The target is a CRAL-TRIO domain-containing protein from mosquitoes (Culicidae).

Target sequence: MVIDKDIDLEAGAAALKAWLITQPHLPQNIHPLLLKRYVHSTKGDLEYAKKIFVHGYTIRHNNPHIFGNRDPLEPKVQNVLKAIDMVPLPAVETSEDKFVFFRLVDCDPEKFHFNDVIRTFFIIADSRMVQPDIPMNDGGDIPIFDMNGFTLRHLTKVVLSTLRVYMKYAQEAHPVRLKAIHVINCTPFLDKVMYVVKPFMKKKLHFHLPNSEALYEHVPREVIFQNFDEIAKQKADWFKRLESLREYFTDDTRWKIDETRRTNYHKSQGTVELSGSLRTLEID

Starting minibinder sequence: MKTRAEEIRERARELYRIAVEMFGPKALISLTINEDASAKFEAANEEAKAFIRFAEFLVDEMRESE

Predicted structure:
Amino acid sequence: MVIDKDIDLEAGAAALKAWLITQPHLPQNIHPLLLKRYVHSTKGDLEYAKKIFVHGYTIRHNNPHIFGNRDPLEPKVQNVLKAIDMVPLPAVETSEDKFVFFRLVDCDPEKFHFNDVIRTFFIIADSRMVQPDIPMNDGGDIPIFDMNGFTLRHLTKVVLSTLRVYMKYAQEAHPVRLKAIHVINCTPFLDKVMYVVKPFMKKKLHFHLPNSEALYEHVPREVIFQNFDEIAKQKADWFKRLESLREYFTDDTRWKIDETRRTNYHKSQGTVELSGSLRTLEID
Amino acid sequence: MKTRAEEIRERARELYRIAVEMFGPKALISLTINEDASAKFEAANEEAKAFIRFAEFLVDEMRESE
């Protein structure tokens, strides 16, 4: 739609909240900034915002090992953050885009617990949605995954059903304007595999060999240079933000669907046609 | 659909060739491809199994792409 057109985030969020009240099975205590994220990410298309809201919370409901009963300070999450940098990067003057950097820092594959990694990724992602200093501008979200240190042994630890959930949520339900995904420092075999499947992949997904200059056609160099030198500072800042959000994550009224409150719910229909609300929501 | 299915089947065979190149003939890698482009890879060792499971995942993603 029109990128330079102002979106009335306040009116859109109020409309989404009014709609949410009519959906008693959905979580009712949604953070005001998160409502605005849904309006912003859909460029004011409120019917589409409702669709991705339902889709996202349905995915969360069906995947409690990723999204359920979360505490950002739980040992599994903190162990992930010791082994993997998951760092939202500070803004730079040359871009309105929001960059998030991911890299292995402890490359021991036996410490790579994929379900915990994805659970932690979504804790970081959800934390970002309620930060007032992350702007709802015309820019997009650009995650950068550094594959340096990722080995075939790490691949043996990947849980593909969880990877599918991550990809589906990130592309179809996460309330950001996903602009690109950059995977850097790819091994030659990974690069070869991705080249084979590239015509069928989403155009936002980019793979780069080590020392590729092509990354800098999409990501300002000062994003990379500045933040490599400052990552420890950003990690400490984000730990403090996570610490402040413990009550936010543990409040079930913000996160959990209650199917018994669904309009037309019936115990004998617990196995019914409407149980597949994901099937009735067409995203794209 | 059949044209797209044929293209996906060709890409699955290329993933098979990459797997055989990576792991050699002793990994006993095999590929079964159906008309709808669904694919099943098998292998004898654990590292090859991890790679081919990822290859199956990629084939499934290609089948679901637009």

All the structures and binding outcomes here were predicted, not measured.

## Round 1: M22Q+E42S

For this binder, M22Q+E42S was predicted to help binding. In helix 1, Q22 rested against target F189 as the methionine had, and binder I18 and F23 picked up contacts with the same ring. Position 42, on strand 2, had no stable target contact before or after. Better packing around F189 may explain the gain, although neither change was tested alone. The pair became the current lead.

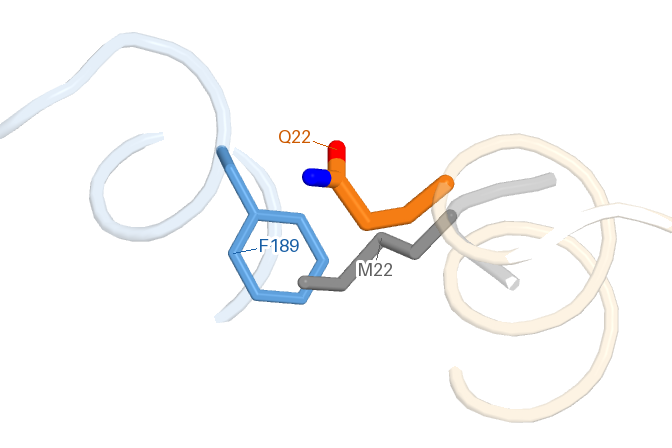
M22Q beside target F189, with the old side chain in gray, the new one in orange and the target in blue. The close-ups each come from a single predicted structure, whose polar contacts are dashed; the discussion ignores those that don't recur across predictions.

## Round 2: E66Q

The expected effect of E66Q on affinity was essentially none. It removed a negative charge from the binder's last residue, which stayed off the target in both forms. Binder R11 lost its contact with target P199 at no apparent cost. The change was not kept.

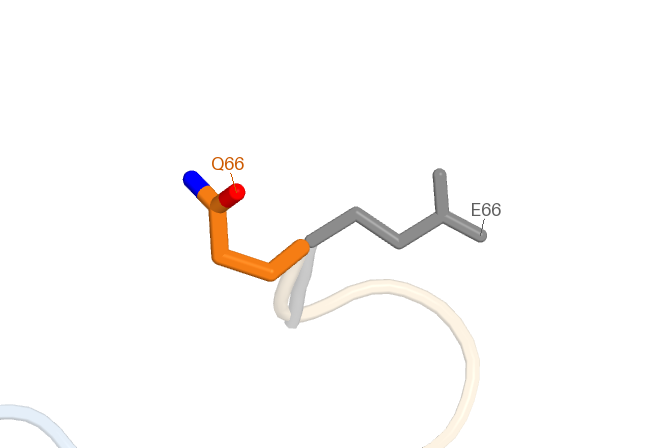
E66Q, with no target residue near enough to draw.

## Round 3: Q22Y+M62F

The model said Q22Y+M62F weakened the interface. Y22 kept target F189 and also reached L152, while F62 in helix 2 lay against target V197 and F200, as M62 had. Elsewhere, binder R11 lost its hydrogen bond to the backbone of target V196, and binder L58 came away from V197. The bulkier rings may have disturbed the neighbouring fit. Both were dropped.

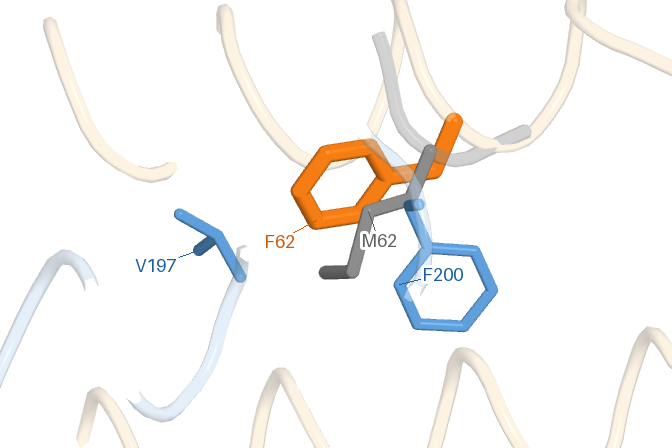
M62F next to target V197 and F200.

## Round 4: E14A

E14A was predicted to be binding-neutral. Alanine at this helix 1 position still touched target V196, which suggests that the contact needed only the part of the side chain nearest the backbone. A carboxylate has little to offer a valine. The current lead kept E14.

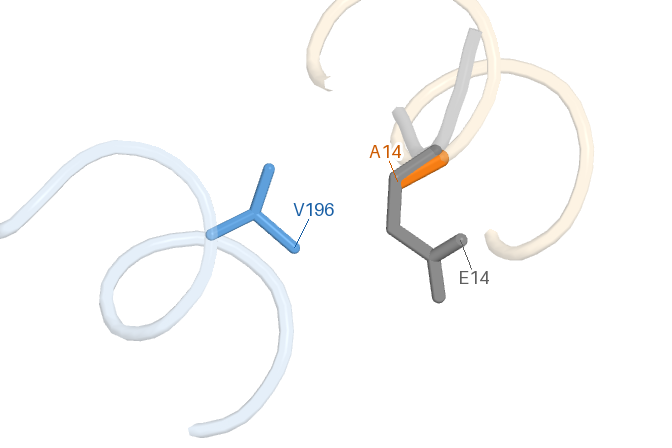
E14A alongside target V196.

## Round 5: E7P+M62F

The computed effect of E7P+M62F on affinity was detrimental. E7 in helix 1 had only grazed target F200, and P7 made no lasting contact. F62 again retained target V197 and F200, so the contacts did little to explain the loss. Proline lacks the backbone NH that a helix uses for hydrogen bonding, but the phenylalanine could equally have been responsible. Neither was carried forward.

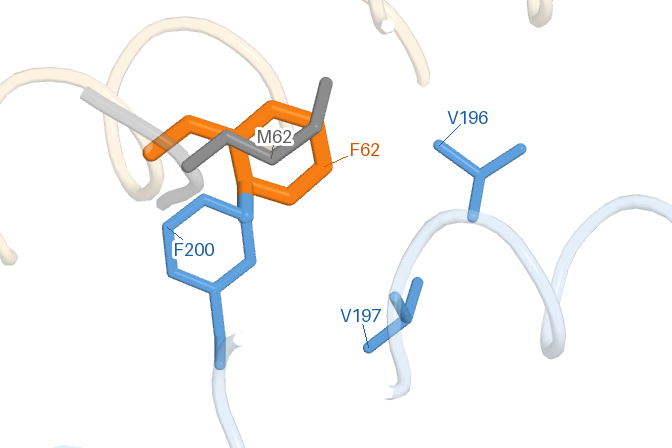
M62F with target V196, V197 and F200.

## Round 6: A5E

According to the model, A5E left the interface intact. Neither alanine nor glutamate engaged the target from this spot early in helix 1. Binder S65 gained a contact with target F200, without a noticeable benefit, and the current lead stayed as it was.

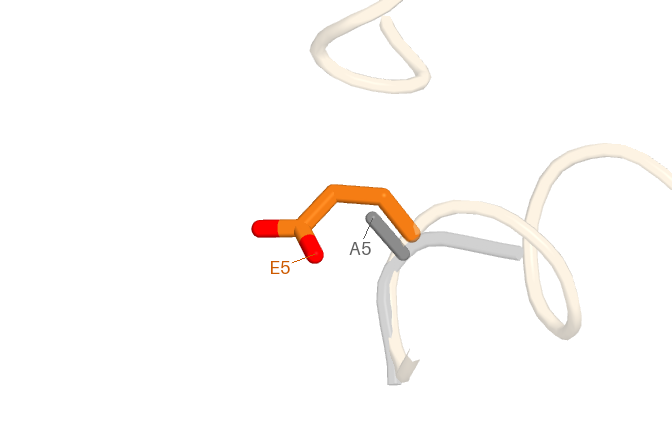
A5E, with no target residue close enough to show.

## Round 7: E47I

For this binder, E47I was predicted to hinder binding severely. E47 in helix 2 had leaned on target L152 while forming a salt bridge with R153. With isoleucine, the binder could not be placed reliably, so there were no new contacts to read. The site may prefer a long, flexible side chain with a polar tip to a branched hydrocarbon. E47 stayed.

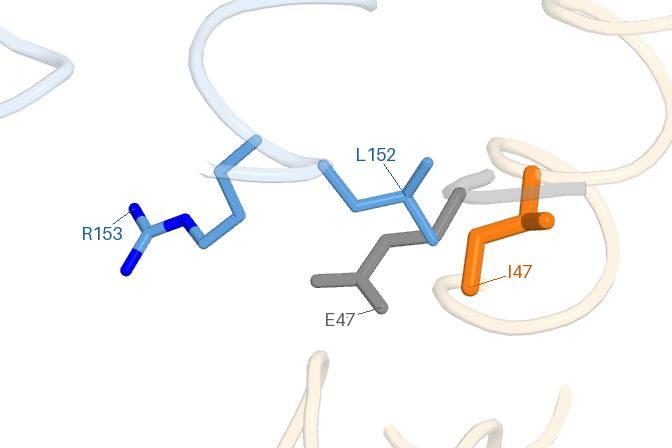
E47I near target L152 and R153.

## Round 8: A5E+I52V

The predicted effect of A5E+I52V on affinity was beneficial. Neither position 5 in helix 1 nor position 52 in helix 2 held a target contact before or after. Since A5E alone had been neutral in the same background, the gain probably came from I52V or from the combination. The smaller valine might have let helix 2 settle differently, but the contacts gave no explanation. Both changes entered the current lead.

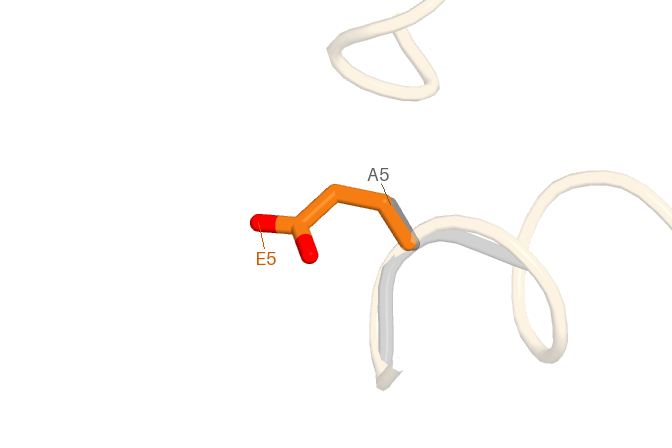
A5E, too far from the target for any of its residues to appear.

## Round 9: Q22M+M62F

The model said Q22M+M62F weakened the interface. The restored M22 touched target L152 as well as F189, while F62 kept target F200 but lost V197. Binder R11 and I18 lost target P199 and F189 respectively, and the salt bridge from binder D60 to target R164 disappeared. The pair was discarded. M62F had now appeared in three losing pairs, which made it suspect, although it had not been isolated.

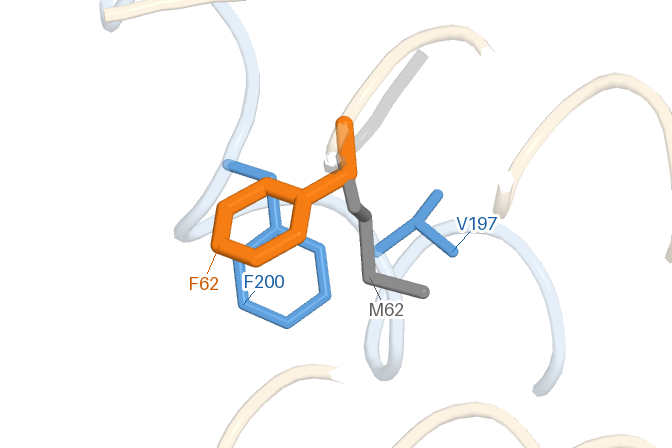
M62F shown with target V197 and F200.

## Round 10: L58W

L58W was predicted to hinder binding. L58 in helix 2 had nestled against target M194 and V197, and tryptophan kept both while extending to M167 and M201. Touching more of the target did not mean fitting it better: the large, rigid indole may have crowded a hydrophobic patch that leucine already suited. The current lead retained L58.

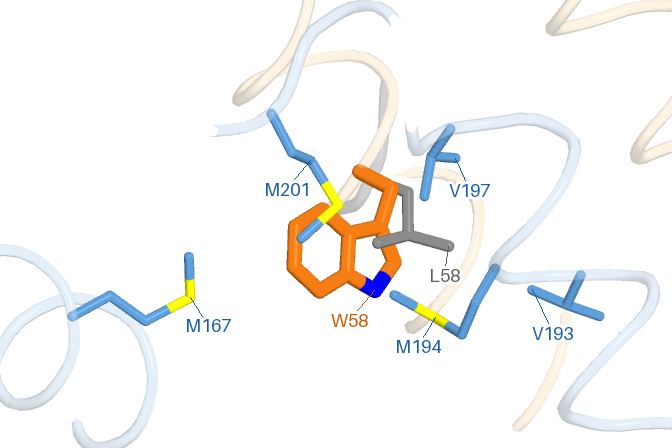
L58W among target M167, V193, M194, V197 and M201.

## Round 11: N45G

The modelled effect of N45G on affinity was beneficial. This residue sat in the loop just before helix 2 and made no persistent target contact in either form, so the effect was presumably indirect. Glycine allows backbone angles that other residues find costly, and it may have eased the turn into the helix. N45G was carried forward.

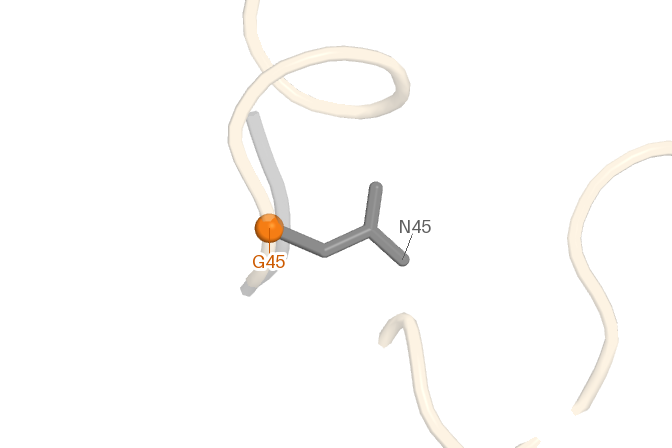
N45G in a binder loop, with no target residue within drawing range.

## Round 12: E21D+F57R

In the model, E21D+F57R weakened the interface greatly. Shortening E21 in helix 1 removed its salt bridge with target K192. F57 in helix 2 had been seated among target L160, L163, R164 and M167, whereas arginine only brushed L160. Binder F51 gained target L152, but binder A50, L58 and D60 lost target L155, M194 and R164 respectively. A positive charge probably suited this greasy patch beside R164 poorly, though either change could have contributed. Neither was kept.

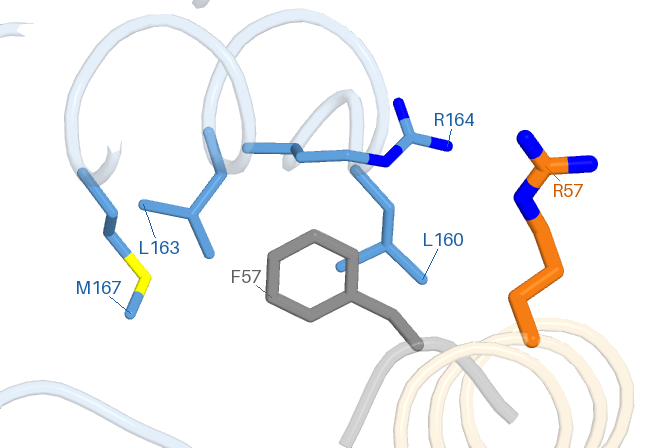
F57R with target L160, L163, R164 and M167.

## Round 13: R9K

For this binder, R9K was computed to be binding-neutral. It preserved the positive charge at a helix 1 position where neither side chain engaged the target. The current lead kept R9.

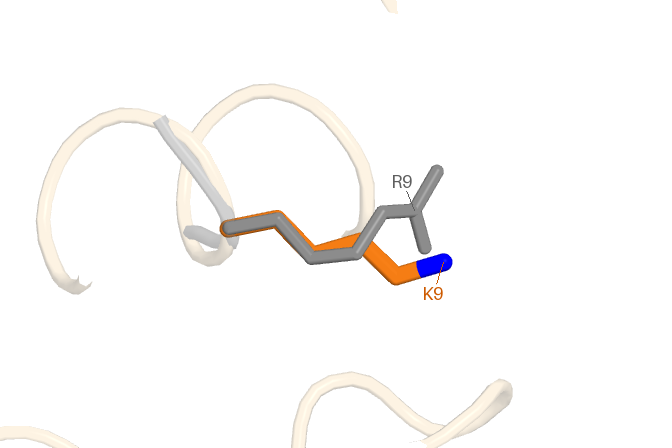
R9K, with no target residue nearby to display.

## Round 14: F57N

The predicted effect of F57N on affinity was strongly detrimental. Asparagine gave up target L163, R164 and M167 and hardly reached L160. Other contacts rearranged: binder F54 and L58 gained target L160 and binder F51 gained L152, while binder E47, A50 and L58 lost target R153, L155 and M194 respectively. This change isolated position 57, suggesting that a small polar group could not replace its hydrophobic bulk. It was rejected.

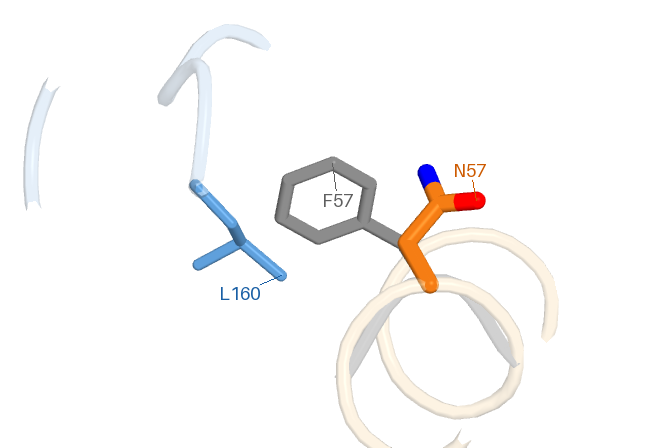
F57N near target L160, with the old binder laid onto the new pose.

## Round 15: F51D+E61H

The model said F51D+E61H weakened the interface drastically. Both positions lay in helix 2. F51 had covered target L155, F189 and V193, while E61 had touched target M167 and formed a salt bridge with R164. The binder shifted, so that D51 met target L160 and paired with R164, H61 landed on target L152, and binder D60 lost its own bridge to R164. The cost of burying an aspartate could have driven the move, but the changes were not separated. Both were dropped.

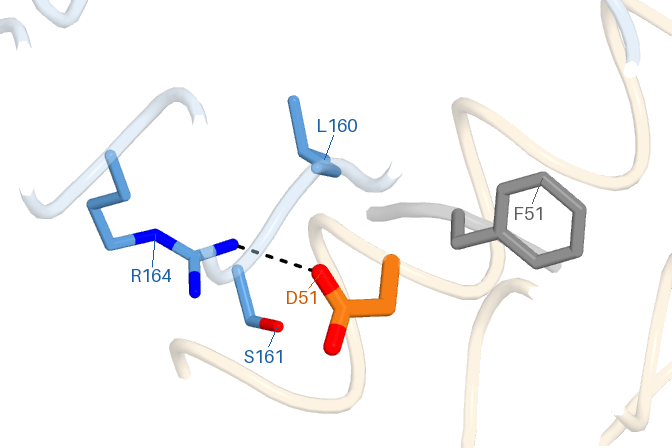
F51D with target L160, S161 and R164, the old binder superimposed on the new pose.

## Round 16: E47K+F51I

E47K+F51I was predicted to hinder binding. K47 kept target L152 but lost R153, as might be expected of like charges. I51 retained target L155 and F189 and exchanged V193 for L152, while binder F54 lost target L155. Charge repulsion, the missing aromatic ring or both may have been at fault. The current lead was unchanged.

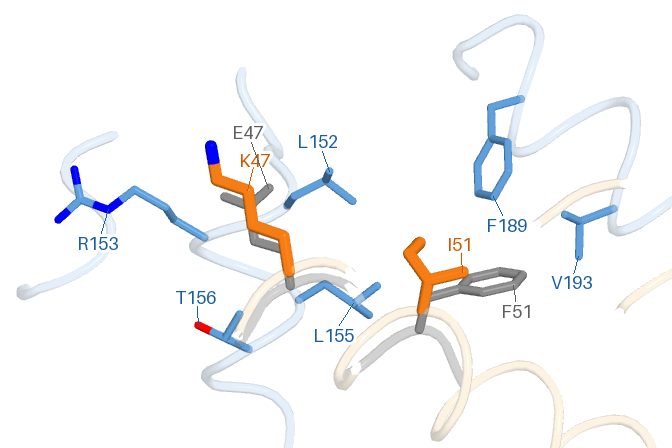
E47K+F51I with target L152, R153, L155, T156, F189 and V193.

## Round 17: I18V+F57L

No real effect on affinity was expected from I18V+F57L. V18 in helix 1 held target F189 and K192 but no longer reached V193. L57 kept target L163, R164 and M167 while losing L160, and binder E61 lost its salt bridge to R164. Unlike arginine or asparagine, leucine apparently preserved enough nonpolar surface at position 57. The pair was not adopted.

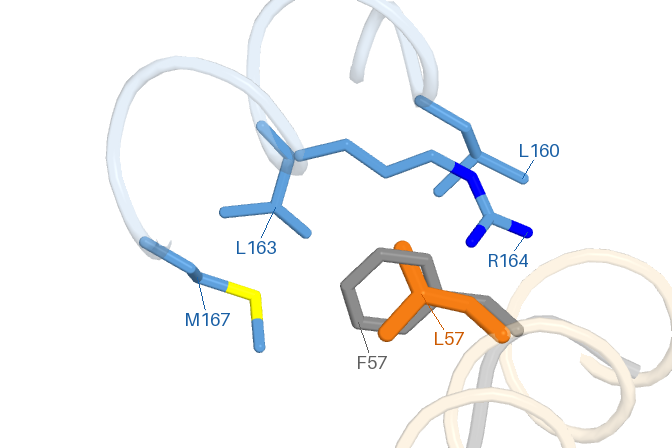
F57L among target L160, L163, R164 and M167.

## The resulting design

The best design was the lead from round 11, carrying A5E+M22Q+E42S+N45G+I52V. It was predicted to bind far better than the start, with a confidently modelled interface. Of its changed residues, only Q22 made steady contact with the target.

Final sequence: MKTREEEIRERARELYRIAVEQFGPKALISLTINEDASAKFSAAGEEAKAFVRFAEFLVDEMRESE

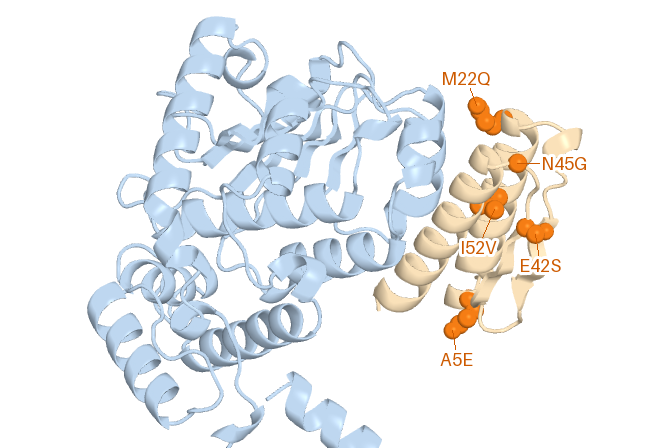
The whole final complex, with the target in pale blue, the binder in pale orange and side chains that differ from the start as orange spheres.

## What this target wants

The predictions favored two binder helices laid across a largely hydrophobic, helical surface. On helix 2, F51 covered target L155, F189 and V193, F54 and L58 met target M194, and M62 lay on target V197 and F200. Position 57 had the clearest preference: a sizeable nonpolar side chain against target L163, R164 and M167, with leucine tolerated in place of phenylalanine alongside I18V. On helix 1, L15, I18 and Q22 covered the target stretch from F189 to V196, while R11 hydrogen-bonded to the V196 backbone and joined R4 and I8 against target F200.

Around this core, the favored design matched target positive charges with binder acids: E21 with K192, E46 and E47 near R153, and D60 and E61 with R164.

The predictions argued against a polar residue at 57 and against isoleucine at 47. Extra bulk also fared poorly, as tryptophan at 58 or, in paired changes only, phenylalanine at 62. Pairs that replaced F51 or put proline in helix 1 lost ground too. Overall, the predictions favored keeping the hydrophobic core and its flanking acids, and making modest changes at the edge of the interface or away from it.